# Fitting a minibinder to an arginine-rich site on a DUF4326 protein

How does a small helical protein settle onto a surface made largely of loops, where positive charges sit beside hydrophobic side chains and exposed backbone? Each polar group that gives up water needs a new partner, and each nonpolar group needs a neighbor of suitable shape. That is the problem posed by our target, a DUF4326 domain-containing protein from Roseomonas.

Here is the target: MTTTIHNLKREALRPGDVRIDRRTEFGNPFVLGRDGTRAEVIAQFEAAERARLADPKTGAARRAKVRAMHGRRLFCWCAPLPCHGNVYARLAAELVQAEGEAKP

And here is the starting binder, 92 residues long: SLKRRKMDRLRRMMDRLAELPEEEMLGHLDRIERYADTIPDEQEIKDIIRERLADARRAIRDFRLGKTGLTNKQFEEKIQEVVDRMVGQLDG

The target offers the charges of Lys9, Arg22, Arg23, Arg34 and Arg38, along with the nonpolar surfaces of Val31, Leu32 and Trp77. The binder faces them with its first, third and fourth helices and a short C-terminal tail.

Every structure and outcome here comes from computation, with nothing measured at the bench. At each step we make one substitution in the best design so far, the incumbent, and compare the two.

## The helices facing Val31, Leu32 and Trp77

We begin in the binder's third helix with proline in place of Ile45, and the design ranks higher. Both side chains rest against the target's Leu32, but now the binder's neighboring Glu44 does too. Proline restricts the backbone and may settle this stretch in a useful shape. Pro45 is carried forward.

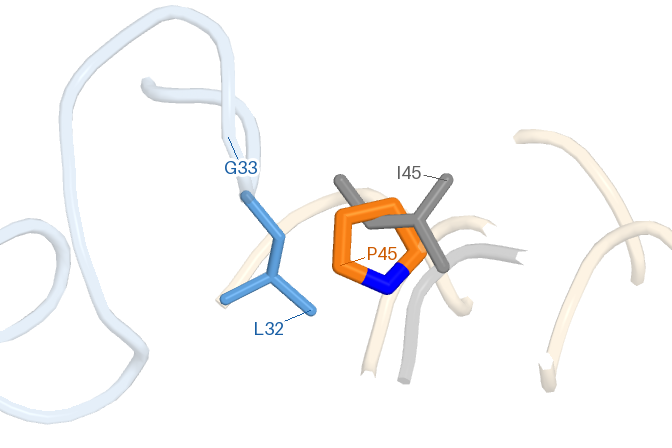
Proline (orange) in place of Ile45 (gray), with the target's Leu32 and Gly33 in blue. Dashes in these pictures mark polar contacts in a single prediction; a bond that most other predictions lack is treated as absent in the text.

Next comes alanine in place of Arg11, in the first helix, and predicted affinity falls sharply. The arginine sits close to the target's Arg22 and Arg34, which looks repulsive, but it also leans on Val31. Alanine makes no lasting contact. The binder's Asp15 and Asp84 lose their salt bridges to Arg22, and new contacts from its Asp91 apparently cannot compensate.

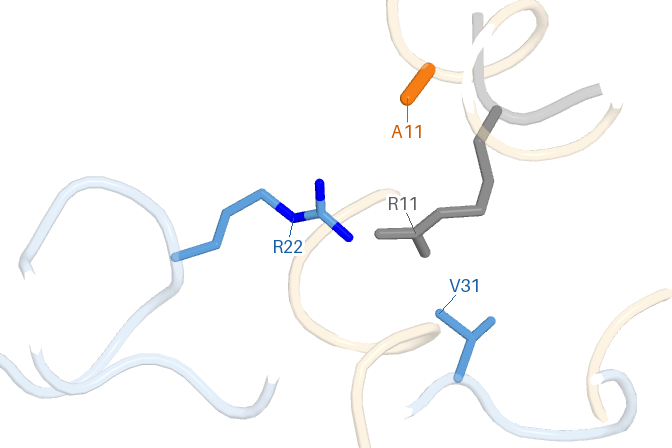
Alanine in place of Arg11, beside the target's Arg22 and Val31.

Lysine in place of Arg85, in the fourth helix, is computed to be unfavorable. It stays against the target's Trp77 and escapes the like charge of Lys9, but also gives up packing against Lys9. Meanwhile the binder's Gln89 loses its hydrogen bond to the Trp77 backbone. With the charge unchanged, arginine's longer, flatter shape seems to matter.

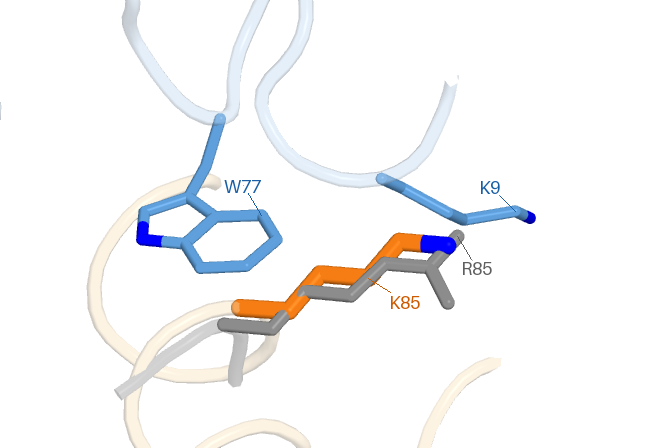
Lysine in place of Arg85, with the target's Lys9 and Trp77.

## The tail and the helices behind it

With lysine in place of Gly92, at the binder's C-terminus, the design ranks far lower. Glycine makes backbone-to-backbone hydrogen bonds with the target's Phe30 and His84, whereas the variant cannot be placed reliably on the target. A long, positive side chain may be hard to accommodate so near the target's Arg38.

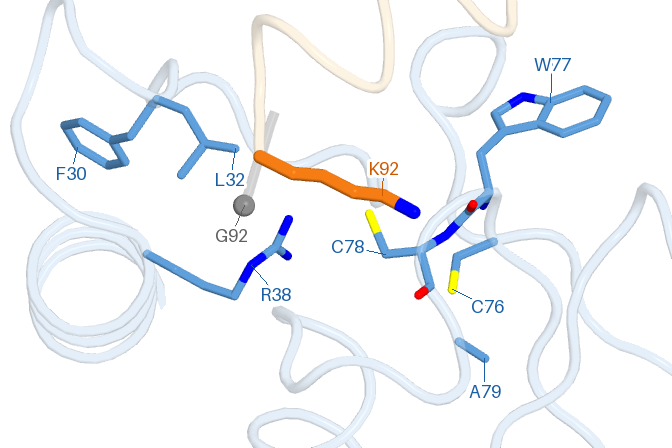
Lysine in place of Gly92, overlaid on the earlier design's pose, among target residues including Phe30, Arg38 and Trp77.

Back on the fourth helix, tyrosine in place of Glu81 is inferior by the score. Either residue lies against the target's Trp77. The variant even adds a salt bridge from the binder's Asp15 to the target's Arg23, and a hydrogen bond from the binder's Asp84 backbone to Trp77. The contacts do not explain this loss.

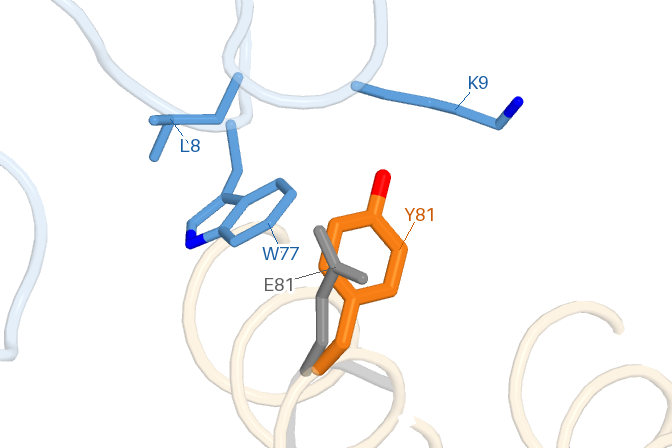
Tyrosine in place of Glu81, near the target's Leu8, Lys9 and Trp77.

Phenylalanine in place of Asp91, in the tail, is computed to be strongly unfavorable. Aspartate only grazes its target neighbors, among them Arg22, Asn28, Phe30 and Val31. With phenylalanine, no trustworthy arrangement of the complex emerges. Light contact need not mean spare room, and the ring is plausibly too bulky.

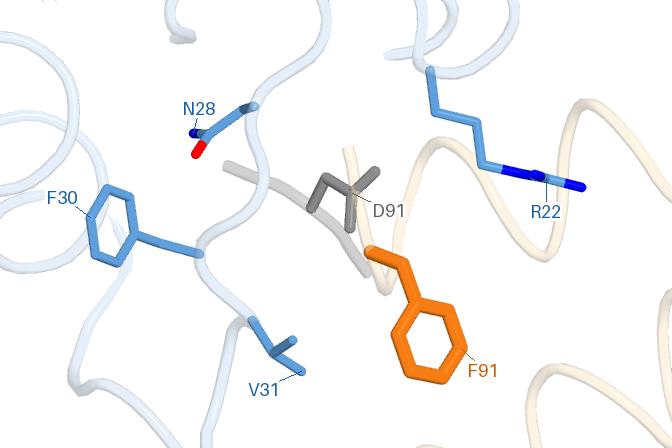
Phenylalanine in place of Asp91, with the target's Arg22, Asn28, Phe30 and Val31.

Serine in place of Ala54 leaves predicted affinity essentially unchanged. This third-helix position has no persistent contact with the target in either form, so the added hydroxyl presumably has nothing to offer the interface. We keep alanine.

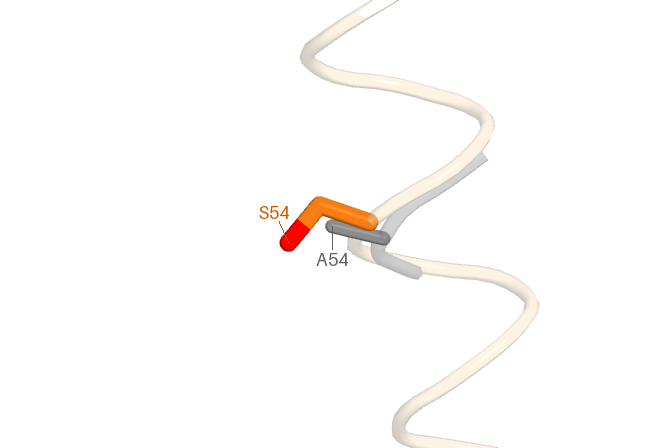
Serine in place of Ala54, with no target residue near enough to draw.

With glutamine in place of Asp91, predicted affinity rises. Where aspartate only brushes the surface, glutamine forms reciprocal hydrogen bonds with the target's Asn28, each residue's side chain reaching the other's backbone. The longer, neutral amide can donate a hydrogen bond as well as accept one, which probably helps. The binder's Glu81 also gains a salt bridge to the target's Lys9. Gln91 joins the incumbent.

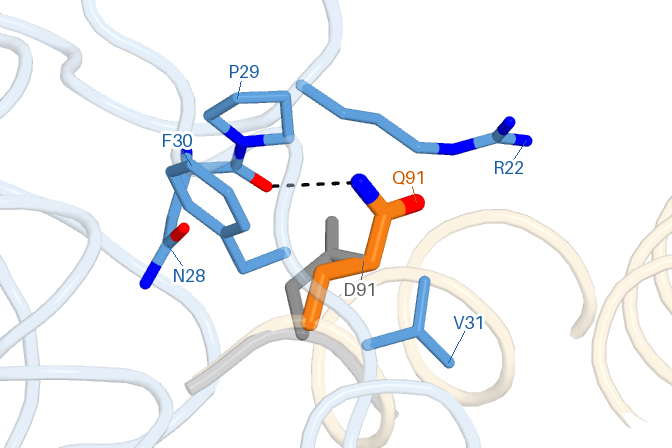
Glutamine in place of Asp91, beside the target's Arg22 and Asn28 through Val31.

Now take histidine in place of Leu90, at the end of the fourth helix: it ranks far lower. Leucine's backbone is hydrogen-bonded to the backbone of the target's Leu32, while the histidine variant has no dependable placement. Histidine has the same backbone atoms, so we infer that the side chain helps hold them in position.

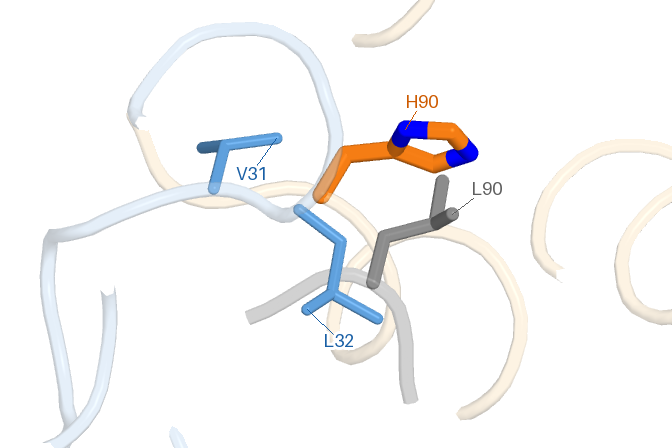
Histidine in place of Leu90, overlaid on the earlier design's pose, with the target's Val31 and Leu32.

Aspartate in place of Leu90 is also far inferior by the score. Again the complex is too uncertain to tell what becomes of the bond to the target's Leu32. A polar ring and a small acid both fare badly, suggesting that leucine's hydrophobic shape matters even against a positively charged site.

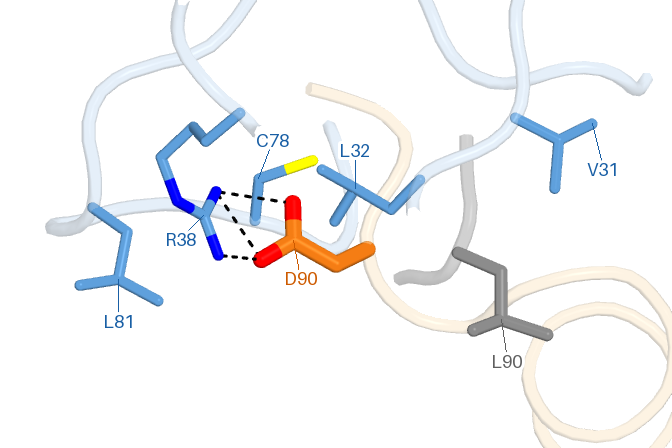
Aspartate in place of Leu90, among the target's Val31, Leu32, Arg38 and Leu81.

One helical turn back, aspartate in place of Val87 makes predicted affinity fall steeply. Valine presses against the target's Arg22, which aspartate hardly reaches. The binder's Asp84 loses its salt bridge to that arginine, and its Gln89 loses the bond to the target's Trp77 backbone. Arginine offers a packing surface as well as a charge, and this position seems to use the surface.

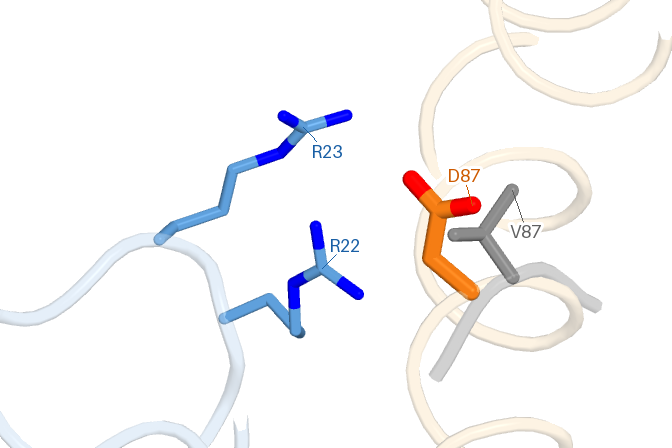
Aspartate in place of Val87, facing the target's Arg22 and Arg23.

Alanine in place of Gly92 is computed to be favorable. In the incumbent, glycine bonds to the backbone of the target's His84. Alanine keeps that bond, and its backbone also reaches the side chains of Asn28 and His84. A methyl group may be small enough to fit while steering the flexible terminus toward these partners. We carry Ala92 forward.

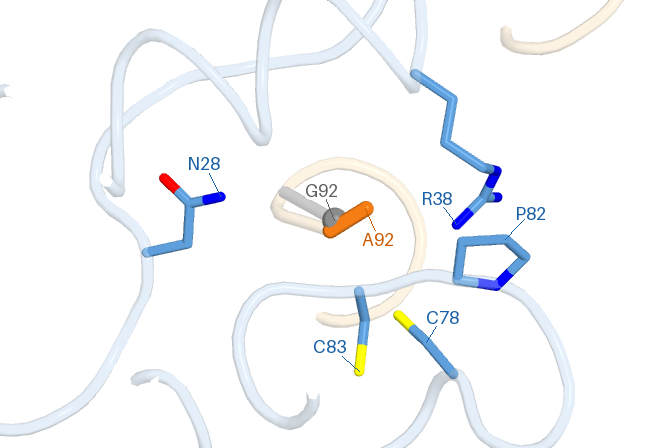
Alanine in place of Gly92, with the target's Asn28, Arg38, Cys78, Pro82 and Cys83.

## Around Arg22 and Arg38

On this new incumbent we revisit aspartate in place of Val87, and it again ranks far lower. This time it lies against the target's Arg22, as valine does, and even forms a salt bridge. Yet the binder's Lys3 and Gln89 lose their hydrogen bonds to the target backbone, at Gly33 and Trp77 respectively. Pairing the charges apparently does not repay the cost of replacing a nonpolar side chain here.

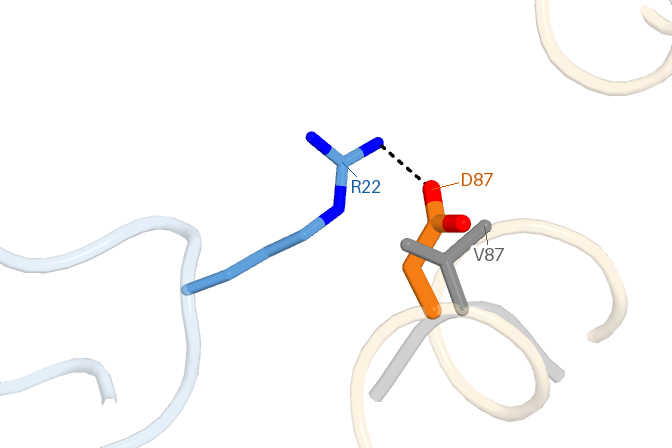
Aspartate in place of Val87, next to the target's Arg22.

Tyrosine in place of Glu44, in the third helix, is computed to be highly unfavorable. Glutamate touches the target's Leu32 and forms a salt bridge with Arg38, while tyrosine merely skims Leu32 and Gly33. The binder's Lys3 also loses its hydrogen bond to Gly33, and its Glu81 the salt bridge to Lys9. This acid may help orient the whole binder.

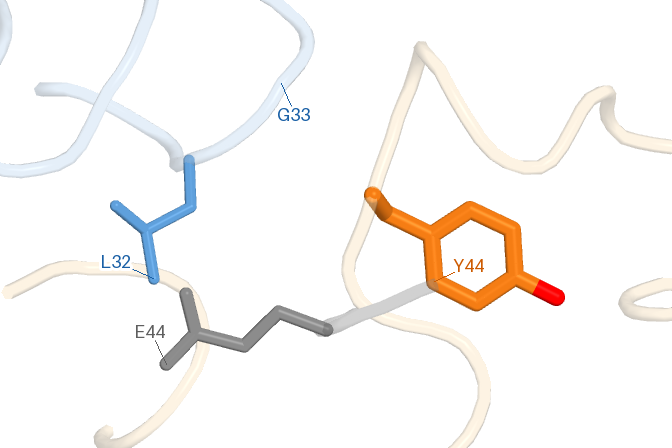
Tyrosine in place of Glu44, with the old binder overlaid on the new pose, near the target's Leu32 and Gly33.

## Along the backbone of the target's loops

Aspartate in place of Gln89, in the fourth helix, ranks lower. Glutamine rests on the target's Trp77 and hydrogen-bonds to its backbone. Aspartate makes only glancing contact, and the salt bridge from the binder's Glu81 to the target's Lys9 disappears too. Being one carbon shorter, aspartate probably lacks the reach.

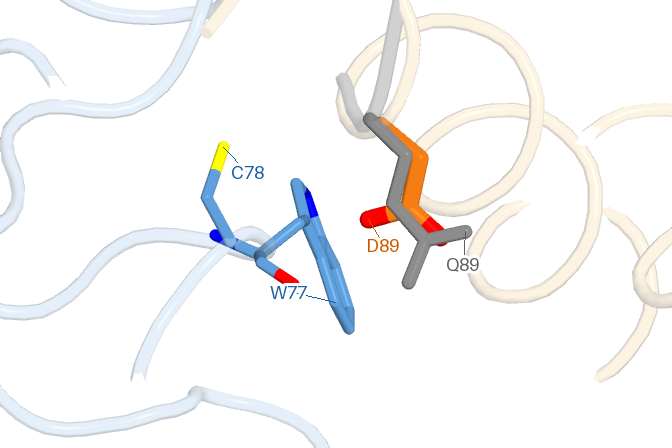
Aspartate in place of Gln89, beside the target's Trp77 and Cys78.

In a binder loop, leucine in place of Asp41 is superior by the score. Aspartate has only faint contact with the target's Leu32 and Gly33, and leucine only with Gly33, so the contacts leave the gain unexplained. Leu41 enters the incumbent.

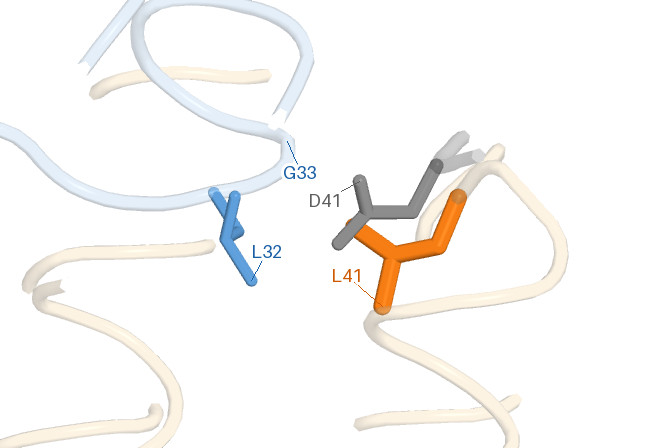
Leucine in place of Asp41, near the target's Leu32 and Gly33.

With valine in place of Gln91, in the tail, predicted affinity falls. Valine keeps the contact with the target's Val31 and adds packing against Asn28 and Phe30, but its side chain cannot hydrogen-bond to the Asn28 backbone. The binder's Ala92 loses its own bond to Asn28 as well. Polar pairing appears to be worth more here than extra packing.

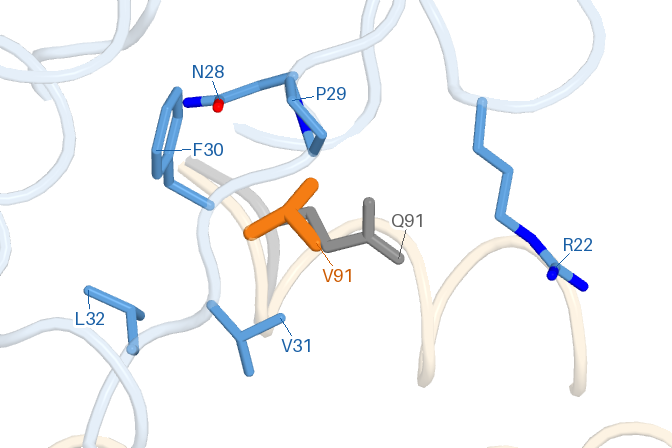
Valine in place of Gln91, with the target's Arg22 and Asn28 through Leu32.

Glutamate in place of Gln89 ranks about level with the incumbent. It loses the hydrogen bond to the target's Trp77 backbone but still lies against that residue. Set beside the aspartate step, this suggests that length and packing count for more here than the hydrogen bond or a neutral side chain. Glutamine stays.

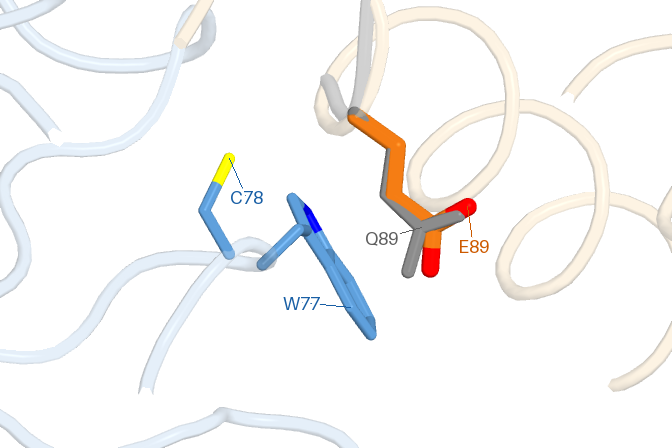
Glutamate in place of Gln89, with the target's Trp77 and Cys78.

## The interface as a whole

The best design of the series is: SLKRRKMDRLRRMMDRLAELPEEEMLGHLDRIERYADTIPLEQEPKDIIRERLADARRAIRDFRLGKTGLTNKQFEEKIQEVVDRMVGQLQA

It carries Leu41, Pro45, Gln91 and Ala92, ranks far higher than the start, and has a confidently predicted interface.

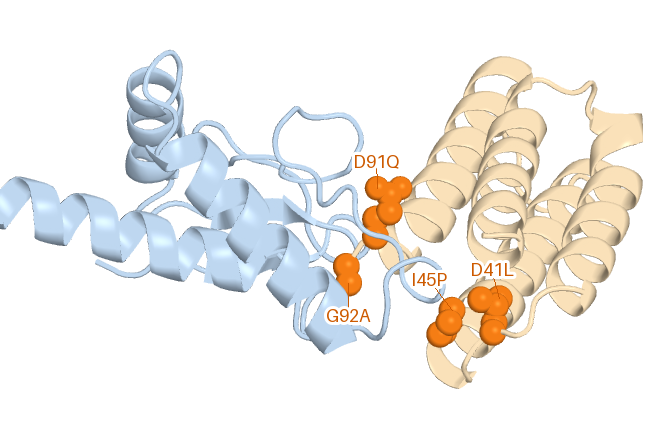
The whole final complex, with the target in pale blue, the binder in pale orange and the side chains that differ from the start as orange spheres.

So what does this target want from a binder? The predictions favor a C-terminal segment that hydrogen-bonds closely with it: leucine at binder position 90, its backbone paired with the target's Leu32; glutamine at 91, meeting Asn28; and a small residue at 92, preferably alanine, reaching Asn28 and His84.

Along the binder's helices, they favor valine at 87 against the target's Arg22, glutamate at 44 opposite Arg38, and a side chain of glutamine's length at 89 against Trp77. Arginine is preferred at 11 and 85 despite nearby positive charges, as are glutamate at 81, proline at 45 and, for unclear reasons, leucine at 41. The binder's Asp8, Asp15 and Asp84 also pair with target arginines in the model, though no step tests them.

The predictions argue against lysine at 92, phenylalanine or valine at 91, histidine or aspartate at 90, a short acid at 87 or 89, and tyrosine at 44 or 81. Even on so positive a surface, they favor acids only at selected positions, with nonpolar packing and backbone hydrogen bonds preserved between them.